Side-chain substitutions in a minibinder against a STAS/SEC14 domain protein

The target was a STAS/SEC14 domain-containing protein from an unclassified Maricaulis: MSSVIPAREPNNLVREVFSGPLNRDTLVTRIDGLIDKLGQARCFLIDLSDCDFELTAGEFMAVIDTWFERLGTTAPTALIFHPENHRDQAMLFETKGFLLGSRLKTFTSEKEAASWLEERCSLSSPEQLRI

The starting design was a 72-residue minibinder: VNFGFSKKELGEKFQEVLKEIQEIFKKNPGIFGLKEFIKLLKEMWEITKDNEEKLSRALRFAEKLRDYYRSR

Structure prediction before any mutation:
């Protein structure tokens, strides 16, 4: 009897688009949905650029904390934010990610995000991405 | 890379940047996220202050944050 979790593949990428008005509870639900879709997600490309974030800064930090608690810091993750409307949210996410040594980066371009991930999704070790 | 700066000099520069960001907060405490950023930078200081390479990277991050809020 064998119940071996398959080895991660370089192209096991979760791609999701979030949109519309979002608050703390709906964002947490979306985070849980990311886990459920892959189980052992290896890379994330999440487009948030069309979201309307209805959260205080403190609430947004709580969402960021939940993100890292549930998804960890090792999976390469690209978040796409609106270049004008989401500058503060992107900075908060990147700042917390930097503090935790996370393989997370924010972008305002899907092309740049995908390019960054393509290079990183082939890596098997987070030490290779540590800055 | 940290050409010509000691850990002490990097630490002094980090504290200067943190102080500048705190002054921006005093002038405009309603800026979204700035209170949270200050808390995160203080945590960042505590985990990097004894490692020259980490502190150098933390300083560059803090400088980008300062410049961001100065330009707003």
């Amino acid at each position: 009897m064998s119940s071996v979790i398959p080895a991660r593949e370089p192209n096991n990428l979760v791609r999701e688009v979030f949109s519309g008005p979002l608050n703390r509870d709906t964002l947490v639900t979306r985070i849980d949905g990311l886990i459920d879709k892959l189980g052992q997600a290896r890379c994330f490309l999440i487009d948030l650029s069309d979201c309307d974030f209805e959260l205080t800064a403190g609430e947004f930090m709580a969402v960021i904390d939940t993100w890292f608690e549930r998804l960890g810091t090792t999976a390469p993750t690209a978040l796409i934010f609106h270049p004008e409307n989401h500058r503060d949210q992107a900075m908060l996410f990147e700042t917390k990610g930097f503090l935790l040594g996370s393989r997370l980066k924010t972008f305002t371009s899907e092309k740049e995000a995908a390019s960054w991930l393509e290079e990183r999704c082939s890596l098997s070790s987070p030490e290779q991405l540590r800055i | 890379v940290n050409f010509g700066f000691s850990k002490k000099e990097l630490g002094e520069k980090f504290q200067e940047v943190l102080k500048e960001i705190q002054e921006i907060f005093k002038k405009n405490p309603g800026i979204f996220g700035l209170k949270e950023f200050i808390k995160l930078l203080k945590e960042m200081w505590e985990i990097t202050k004894d490692n020259e390479e980490k502190l150098s990277r933390a300083l560059r991050f803090a400088e980008k944050l300062r410049d961001y809020y100065r330009s707003r």

The site combined two stretches of the target, Leu55 to Met61 and Arg87 to Leu99. Met61, Met91, Leu92, Phe98 and Leu99 supplied hydrophobic surface around Thr95, while Arg87, Asp88, Glu94 and Lys96 supplied charges. The binder met this site with its second and third helices and the loop residues Phe32 and Arg72.

All structures and outcomes here were computed rather than measured, and reflect a model's judgment of the interface. Each binder mutant was made from, and compared with, the best design so far, called the reference.

The first mutant combined E36M, E43F and R72K. Binder Glu36 had touched target Ala57 and Met61 and hydrogen-bonded to the Gly58 backbone, Glu43 had touched target Leu99, and Arg72 had formed a salt bridge with target Asp88. Predicted binding was far weaker. The mutant could not be placed reliably on the target, so its contacts offered no explanation.

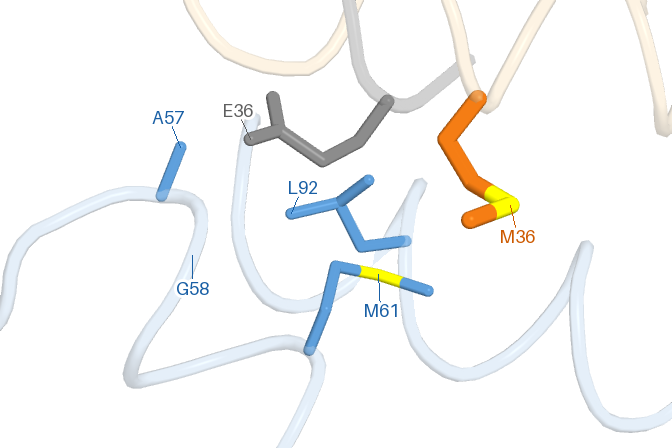
E36M beside target Ala57, Gly58 and Met61, with the old side chain gray, the new one orange and target residues blue. Throughout, dashed lines are the polar contacts of just the one model drawn; some don't hold up in repeat predictions, and the text doesn't count them.

F37Y and R57Q came next. Binder Phe37 had lain against target Met91, Leu92 and Thr95, and Arg57 against target Phe98. This mutant ranked far worse. Both new residues kept those partners, and Tyr37 added hydrogen bonds to the target backbone at Asp88 and Leu92. Burying a hydroxyl costs its interactions with water, which the new bonds may not have repaid.

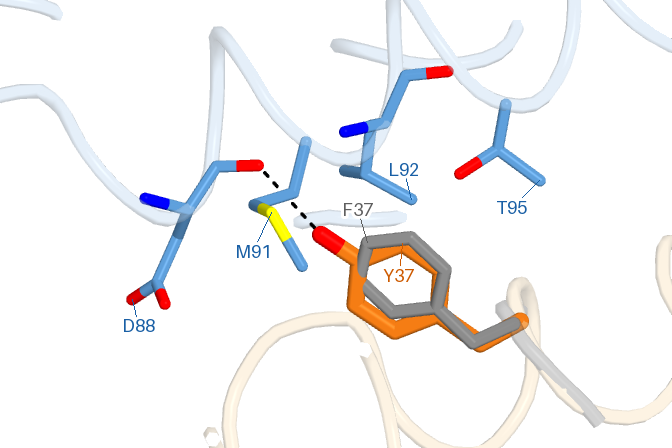
F37Y with target Asp88, Met91, Leu92 and Thr95.

F32I, F61L and Y69L replaced three aromatic residues. Binder Phe32 had covered target Thr56, Ala57, Asp88 and Gln89, Phe61 had met target Thr95 and Phe98, and Tyr69 had grazed target Asp88. The mutant came out far behind in the prediction. Leu61 kept its partners, but Ile32 only brushed the target and Leu69 made no lasting contact. Losing the broad ring at position 32 was a plausible contributor.

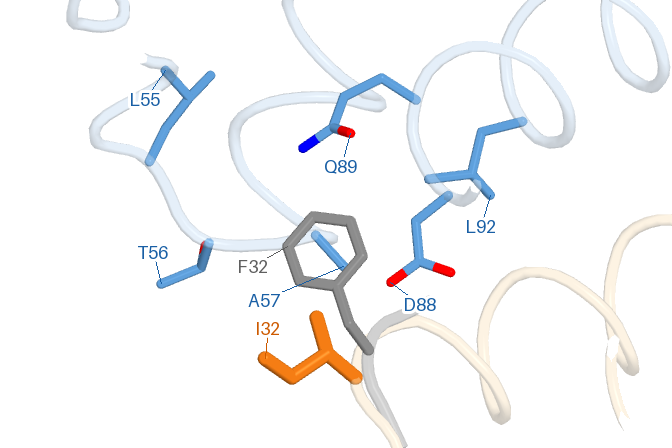
F32I with target Thr56, Ala57, Asp88 and Gln89.

I47K and F61H changed binder Ile47, which had rested on target Leu99, and Phe61, which had rested on target Thr95 and Phe98. Predicted binding was stronger, and this mutant became the reference. His61 preserved the packing and added a hydrogen bond to Thr95, whereas Lys47 only skimmed Leu99. A ring with polar nitrogens probably suited a spot offering both a hydroxyl and an aromatic neighbor, although neither substitution was tested alone.

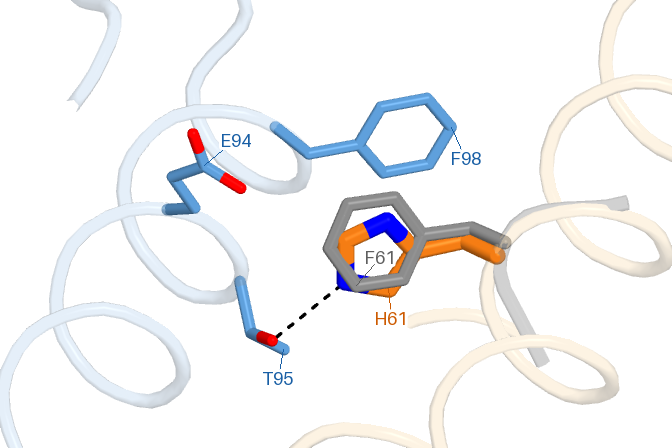
F61H with target Glu94, Thr95 and Phe98.

M44Q was then paired with Y69M. In the new reference, binder Met44 had contacted target Phe98, and Tyr69 had just reached target Asp88. The pair ranked worse. Gln44 touched target Phe98 and Leu99, while Met69 had no stable partner. A polar amide may have been a poorer match than methionine for that hydrophobic patch.

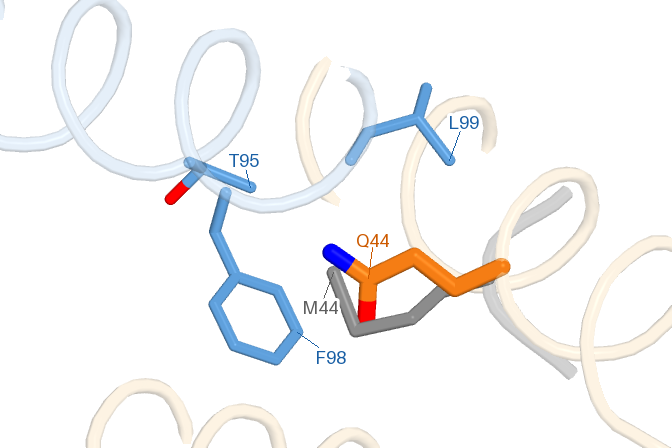
M44Q with target Thr95, Phe98 and Leu99.

Another mutant carried M44S, L65N and R72H, at positions that had engaged target Phe98, Met91 and Asp88, respectively. It fell behind in the prediction. Ser44 scarcely reached the target, Asn65 exchanged its packing for a hydrogen bond to target Arg87, and His72 did not keep the salt bridge. Binder Tyr68 also lost its packing on Met91 and its hydrogen bond to Asp88. Shorter, polar side chains apparently left the hydrophobic surface less well covered.

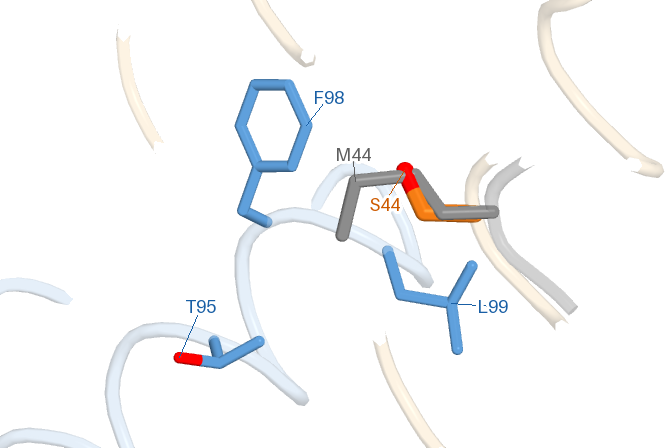
M44S with target Thr95, Phe98 and Leu99.

E36R, F37Y and Y68A were made together. Binder Glu36 had engaged target Ala57, Gly58 and Met61, and Phe37 target Met91, Leu92 and Thr95. Binder Tyr68 had lain on target Arg87 and Met91 while hydrogen-bonding to Asp88. Predicted binding was much weaker. Arg36 kept only Met61, Ala68 kept only Met91, and Tyr37 again bonded to the target backbone. The hydroxyl at position 37 remained a suspect, as did the lost ring at 68.

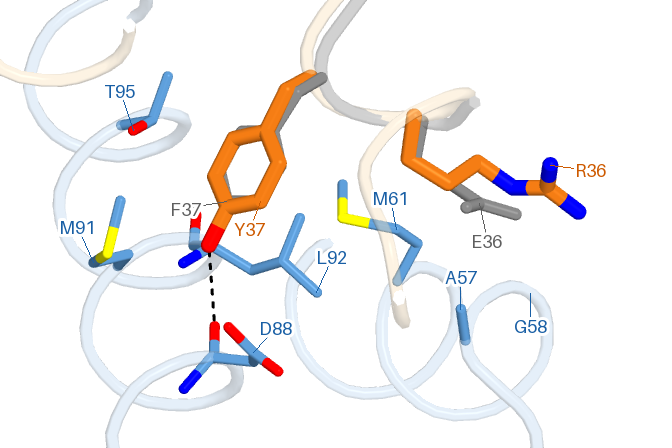
F37Y and E36R with target Ala57, Met61, Asp88, Met91 and Leu92.

The next combination was F37V, L40M and R72K. Binder Phe37 had touched target Met91, Leu92 and Thr95, Leu40 had touched target Met61 and Thr95, and Arg72 had paired with target Asp88. This mutant came out ahead in the prediction and became the reference. Val37 only grazed Leu92, but Met40 kept leucine's partners and extended to target Lys96 and Leu99, and Lys72 preserved the salt bridge. Binder Ala58 and His61 gained contact with target Phe98 and Glu94, respectively, although Glu36 lost its hydrogen bond. Less bulk at 37 and a longer, flexible chain at 40 may together have let the helices settle more favorably.

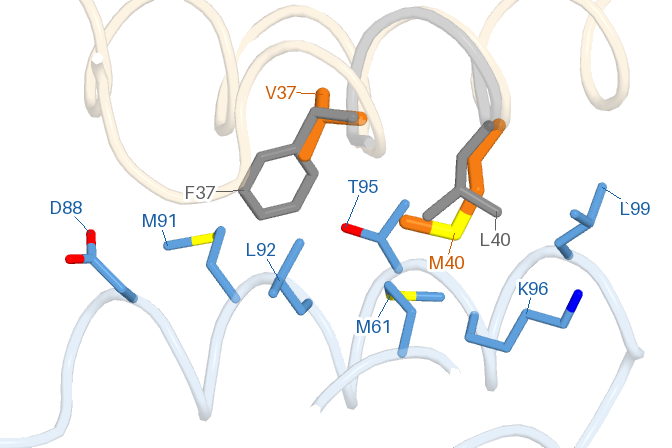
L40M and F37V with target Met61, Leu92, Thr95, Lys96 and Leu99.

F32S, M40F and E43I were introduced into this reference. Binder Phe32 had covered target Thr56, Ala57, Asp88 and Leu92, Met40 had spanned target Met61, Thr95, Lys96 and Leu99, and Glu43 had shared Leu99. The result ranked far worse. No dependable bound structure emerged, leaving the cause unresolved.

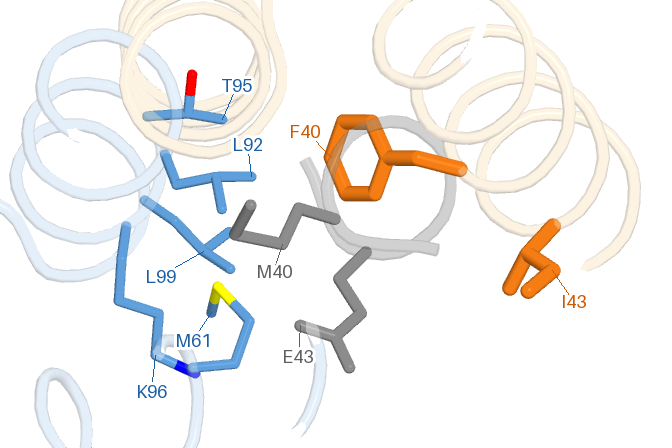
M40F and E43I, laid onto the reference's pose, with target Met61, Thr95, Lys96 and Leu99.

H61G and L65A shortened binder His61, which had engaged target Glu94, Thr95 and Phe98, and Leu65, which had met target Met91. Predicted binding was weaker. Both new residues made only glancing contact, the hydrogen bond to Thr95 disappeared, and binder Met44 and Ala58 came off Phe98. The third helix probably needed the longer side chains to hold its place.

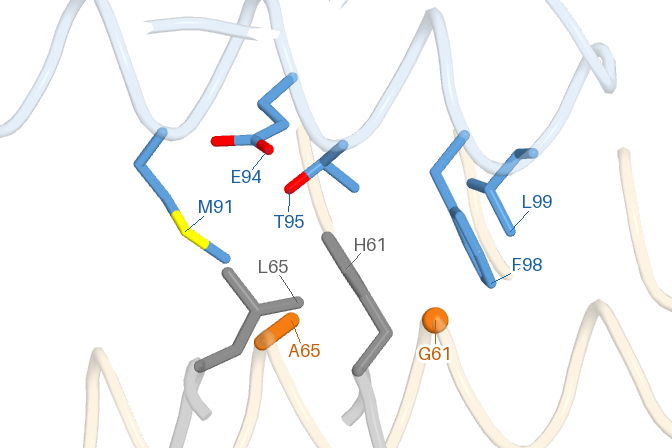
H61G and L65A with target Met91, Glu94, Thr95 and Phe98.

E43D and K72N altered binder Glu43, a neighbor of target Leu99, and Lys72, the salt-bridge partner of target Asp88. The prediction was essentially unchanged, and the reference was kept. Asp43 still lay against Leu99, whereas Asn72 hardly reached Asp88. The salt bridge therefore seemed to contribute little, as is common for charge pairs at a flexible chain end.

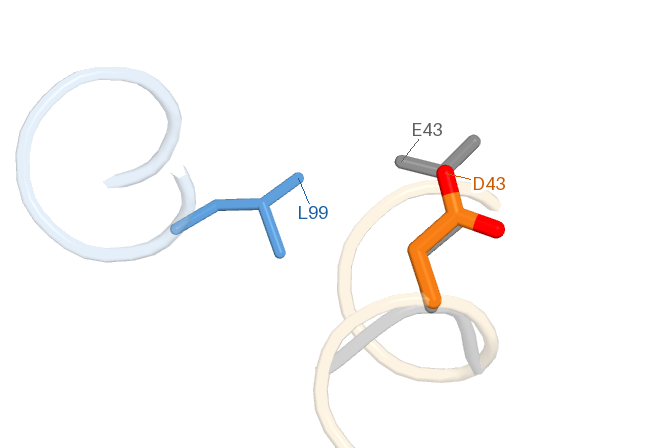
E43D with target Leu99.

R57Y, H61D and K72F followed. Binder Arg57 had touched target Phe98, His61 target Glu94, Thr95 and Phe98, and Lys72 target Asp88. The mutant ranked much worse. Tyr57 had no steady partner, Asp61 retained only Phe98, and Phe72 moved onto target Met91. Besides losing the hydrogen bond to Thr95, aspartate may have been repelled by nearby Glu94.

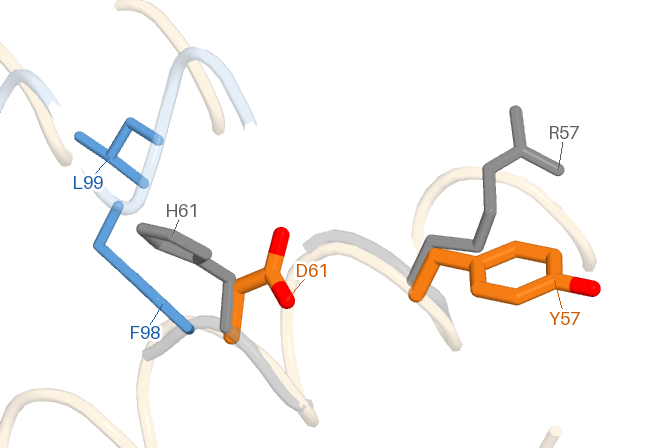
H61D and R57Y with target Phe98 and Leu99, the reference binder laid onto the mutant's pose.

In the mutant with E36L, V37W and K47M, the replaced Glu36 had contacted target Ala57 and Met61, Val37 had brushed target Leu92, and Lys47 had rested on target Leu99. Predicted binding weakened greatly. Leu36 and Met47 kept those partners, and Trp37 spread over target Met91, Leu92 and Thr95, but binder His61 lost target Phe98. The large ring may have gained local contact at the expense of the fit elsewhere.

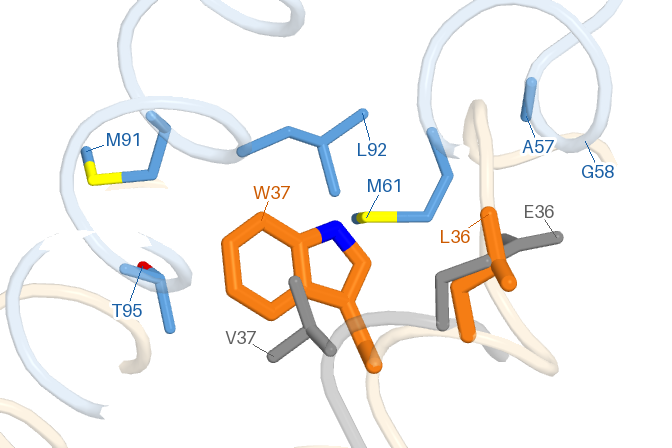
E36L and V37W with target Ala57, Met61, Met91, Leu92 and Thr95.

F32L, M44S and R57K changed binder Phe32, which had bridged the site's two stretches, and Met44 and Arg57, both on target Phe98. This mutant came out behind in the prediction. Leu32 held target Ala57 and Asp88 but lost Thr56 and Leu92. Ser44 made only slight contact, while Lys57 kept Phe98. Reduced hydrophobic coverage at 32 and 44 was the likely cost.

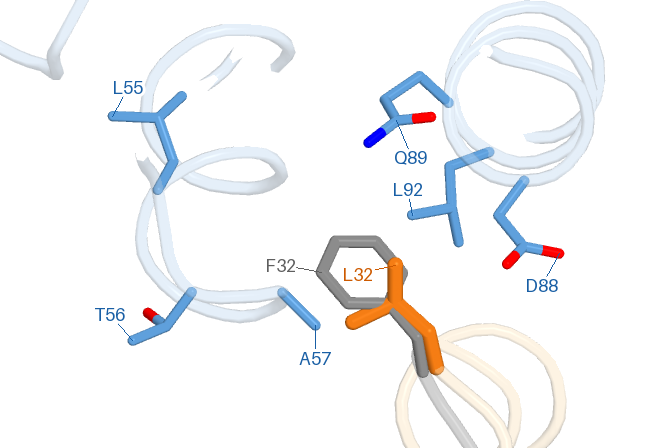
F32L with target Thr56, Ala57, Asp88 and Leu92.

F32V, E36P and A58S replaced the same bridging ring, along with binder Glu36, on target Ala57 and Met61, and binder Ala58, on target Phe98. The combination ranked worse. Val32 merely brushed target Ala57 and Asp88, Pro36 kept only Met61, and Ser58 stayed on Phe98. Valine was probably too short to stand in for the ring, and proline may have disturbed the second helix.

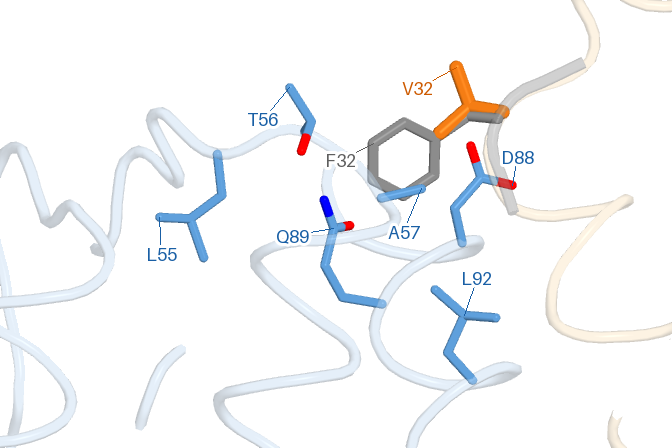
F32V with target Thr56, Ala57, Asp88 and Leu92.

M40F was also combined with E43Q and R57Y. Binder Met40 had reached target Met61, Thr95, Lys96 and Leu99, Glu43 target Leu99, and Arg57 target Phe98. The prediction put this mutant far behind. Phe40 lost Leu99, but the other contacts at these positions persisted. So small a change did not explain so large a drop, though a rigid ring may have fitted less well than methionine.

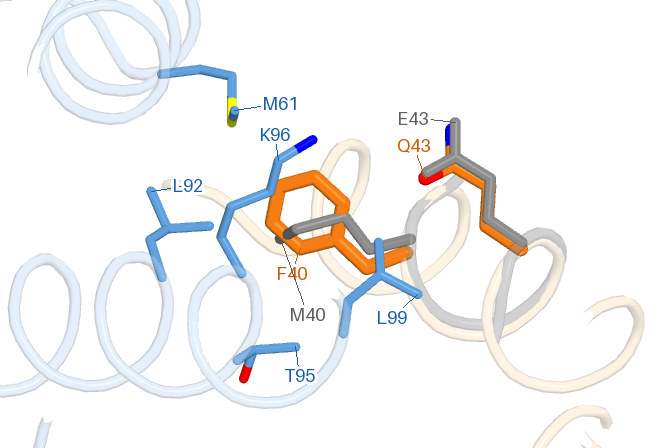
M40F and E43Q with target Met61, Thr95, Lys96 and Leu99.

F32Q, E36S and E43D made up another mutant. Binder Phe32 had lain on target Thr56, Ala57, Asp88 and Leu92, Glu36 on target Ala57 and Met61, and Glu43 on target Leu99. Predicted binding was far weaker. Gln32 made only faint contact, Ser36 lost Ala57, and Asp43 kept Leu99. Because E43D had been tolerated earlier, the lost packing at 32 and 36 was the likelier cause.

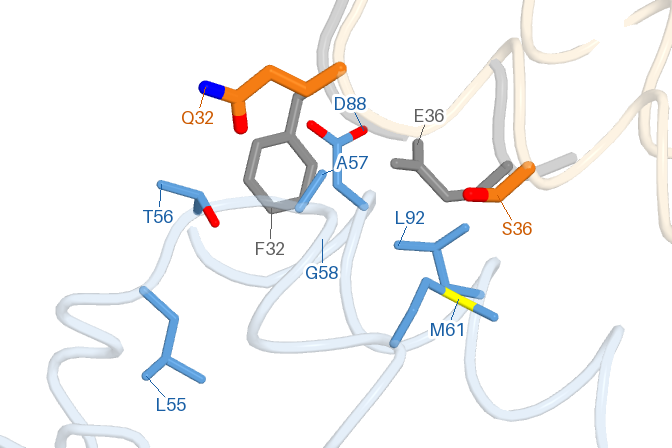
F32Q and E36S with target Thr56, Ala57, Met61, Asp88 and Leu92.

M40Y, L65F and Y69W enlarged three side chains. Binder Met40 had spanned target Met61, Thr95, Lys96 and Leu99, while Leu65 had pressed on target Met91 and Tyr69 had grazed it. The mutant ranked far worse. Its placement was too uncertain to assign contacts, so crowding by the larger rings remained only a conjecture.

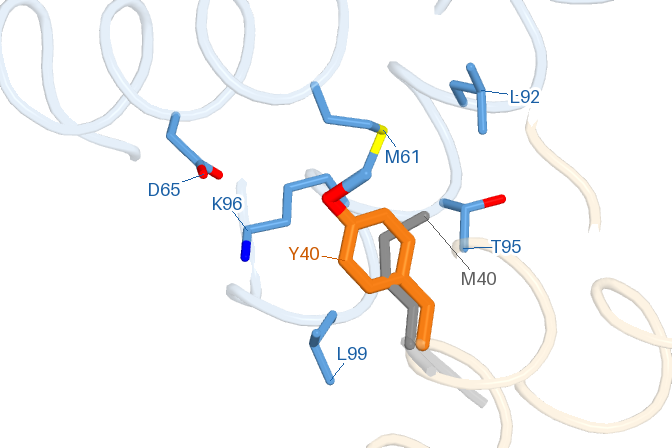
M40Y with target Met61, Asp65, Thr95, Lys96 and Leu99.

The best design overall carried F37V, L40M, I47K, F61H and R72K. It ranked far better than the start, and its interface was predicted with confidence.

Its sequence was: VNFGFSKKELGEKFQEVLKEIQEIFKKNPGIFGLKEVIKMLKEMWEKTKDNEEKLSRALRHAEKLRDYYRSK

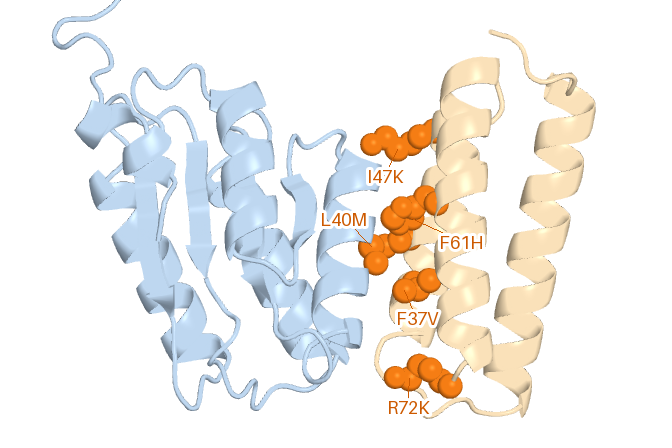
The final complex, with the target pale blue, the binder pale orange and the side chains that differ from the start as orange spheres.

Taken together, the predictions favored closely fitted hydrophobic packing with a few well-placed polar groups, although every preference was inferred from substitutions made in combination. At binder position 32 they favored phenylalanine, whose ring joined the two stretches of the site. At 40 they favored flexible methionine, reaching from target Met61 to Leu99, alongside a small valine at 37. At 61 they favored histidine, which lay against target Phe98 and hydrogen-bonded to Thr95. Around these, binder Glu36 covered target Ala57 and Met61, binder Met44, Arg57 and Ala58 surrounded target Phe98, and binder Leu65 and Tyr68 covered target Met91. Tyr68 also hydrogen-bonded to target Asp88, and binder Lys64 formed a salt bridge with target Glu94.

Binder positions 43 and 72 appeared more forgiving, accepting aspartate and asparagine. The predictions disfavored mutants that removed the ring at 32, placed tyrosine or tryptophan at 37 or an aromatic ring at 40, put polar residues at 44, shrank 65 or 68, or had leucine, glycine or aspartate at 61. An extra contact or hydrogen bond was not enough by itself, and appeared to help only when the surrounding fit was preserved.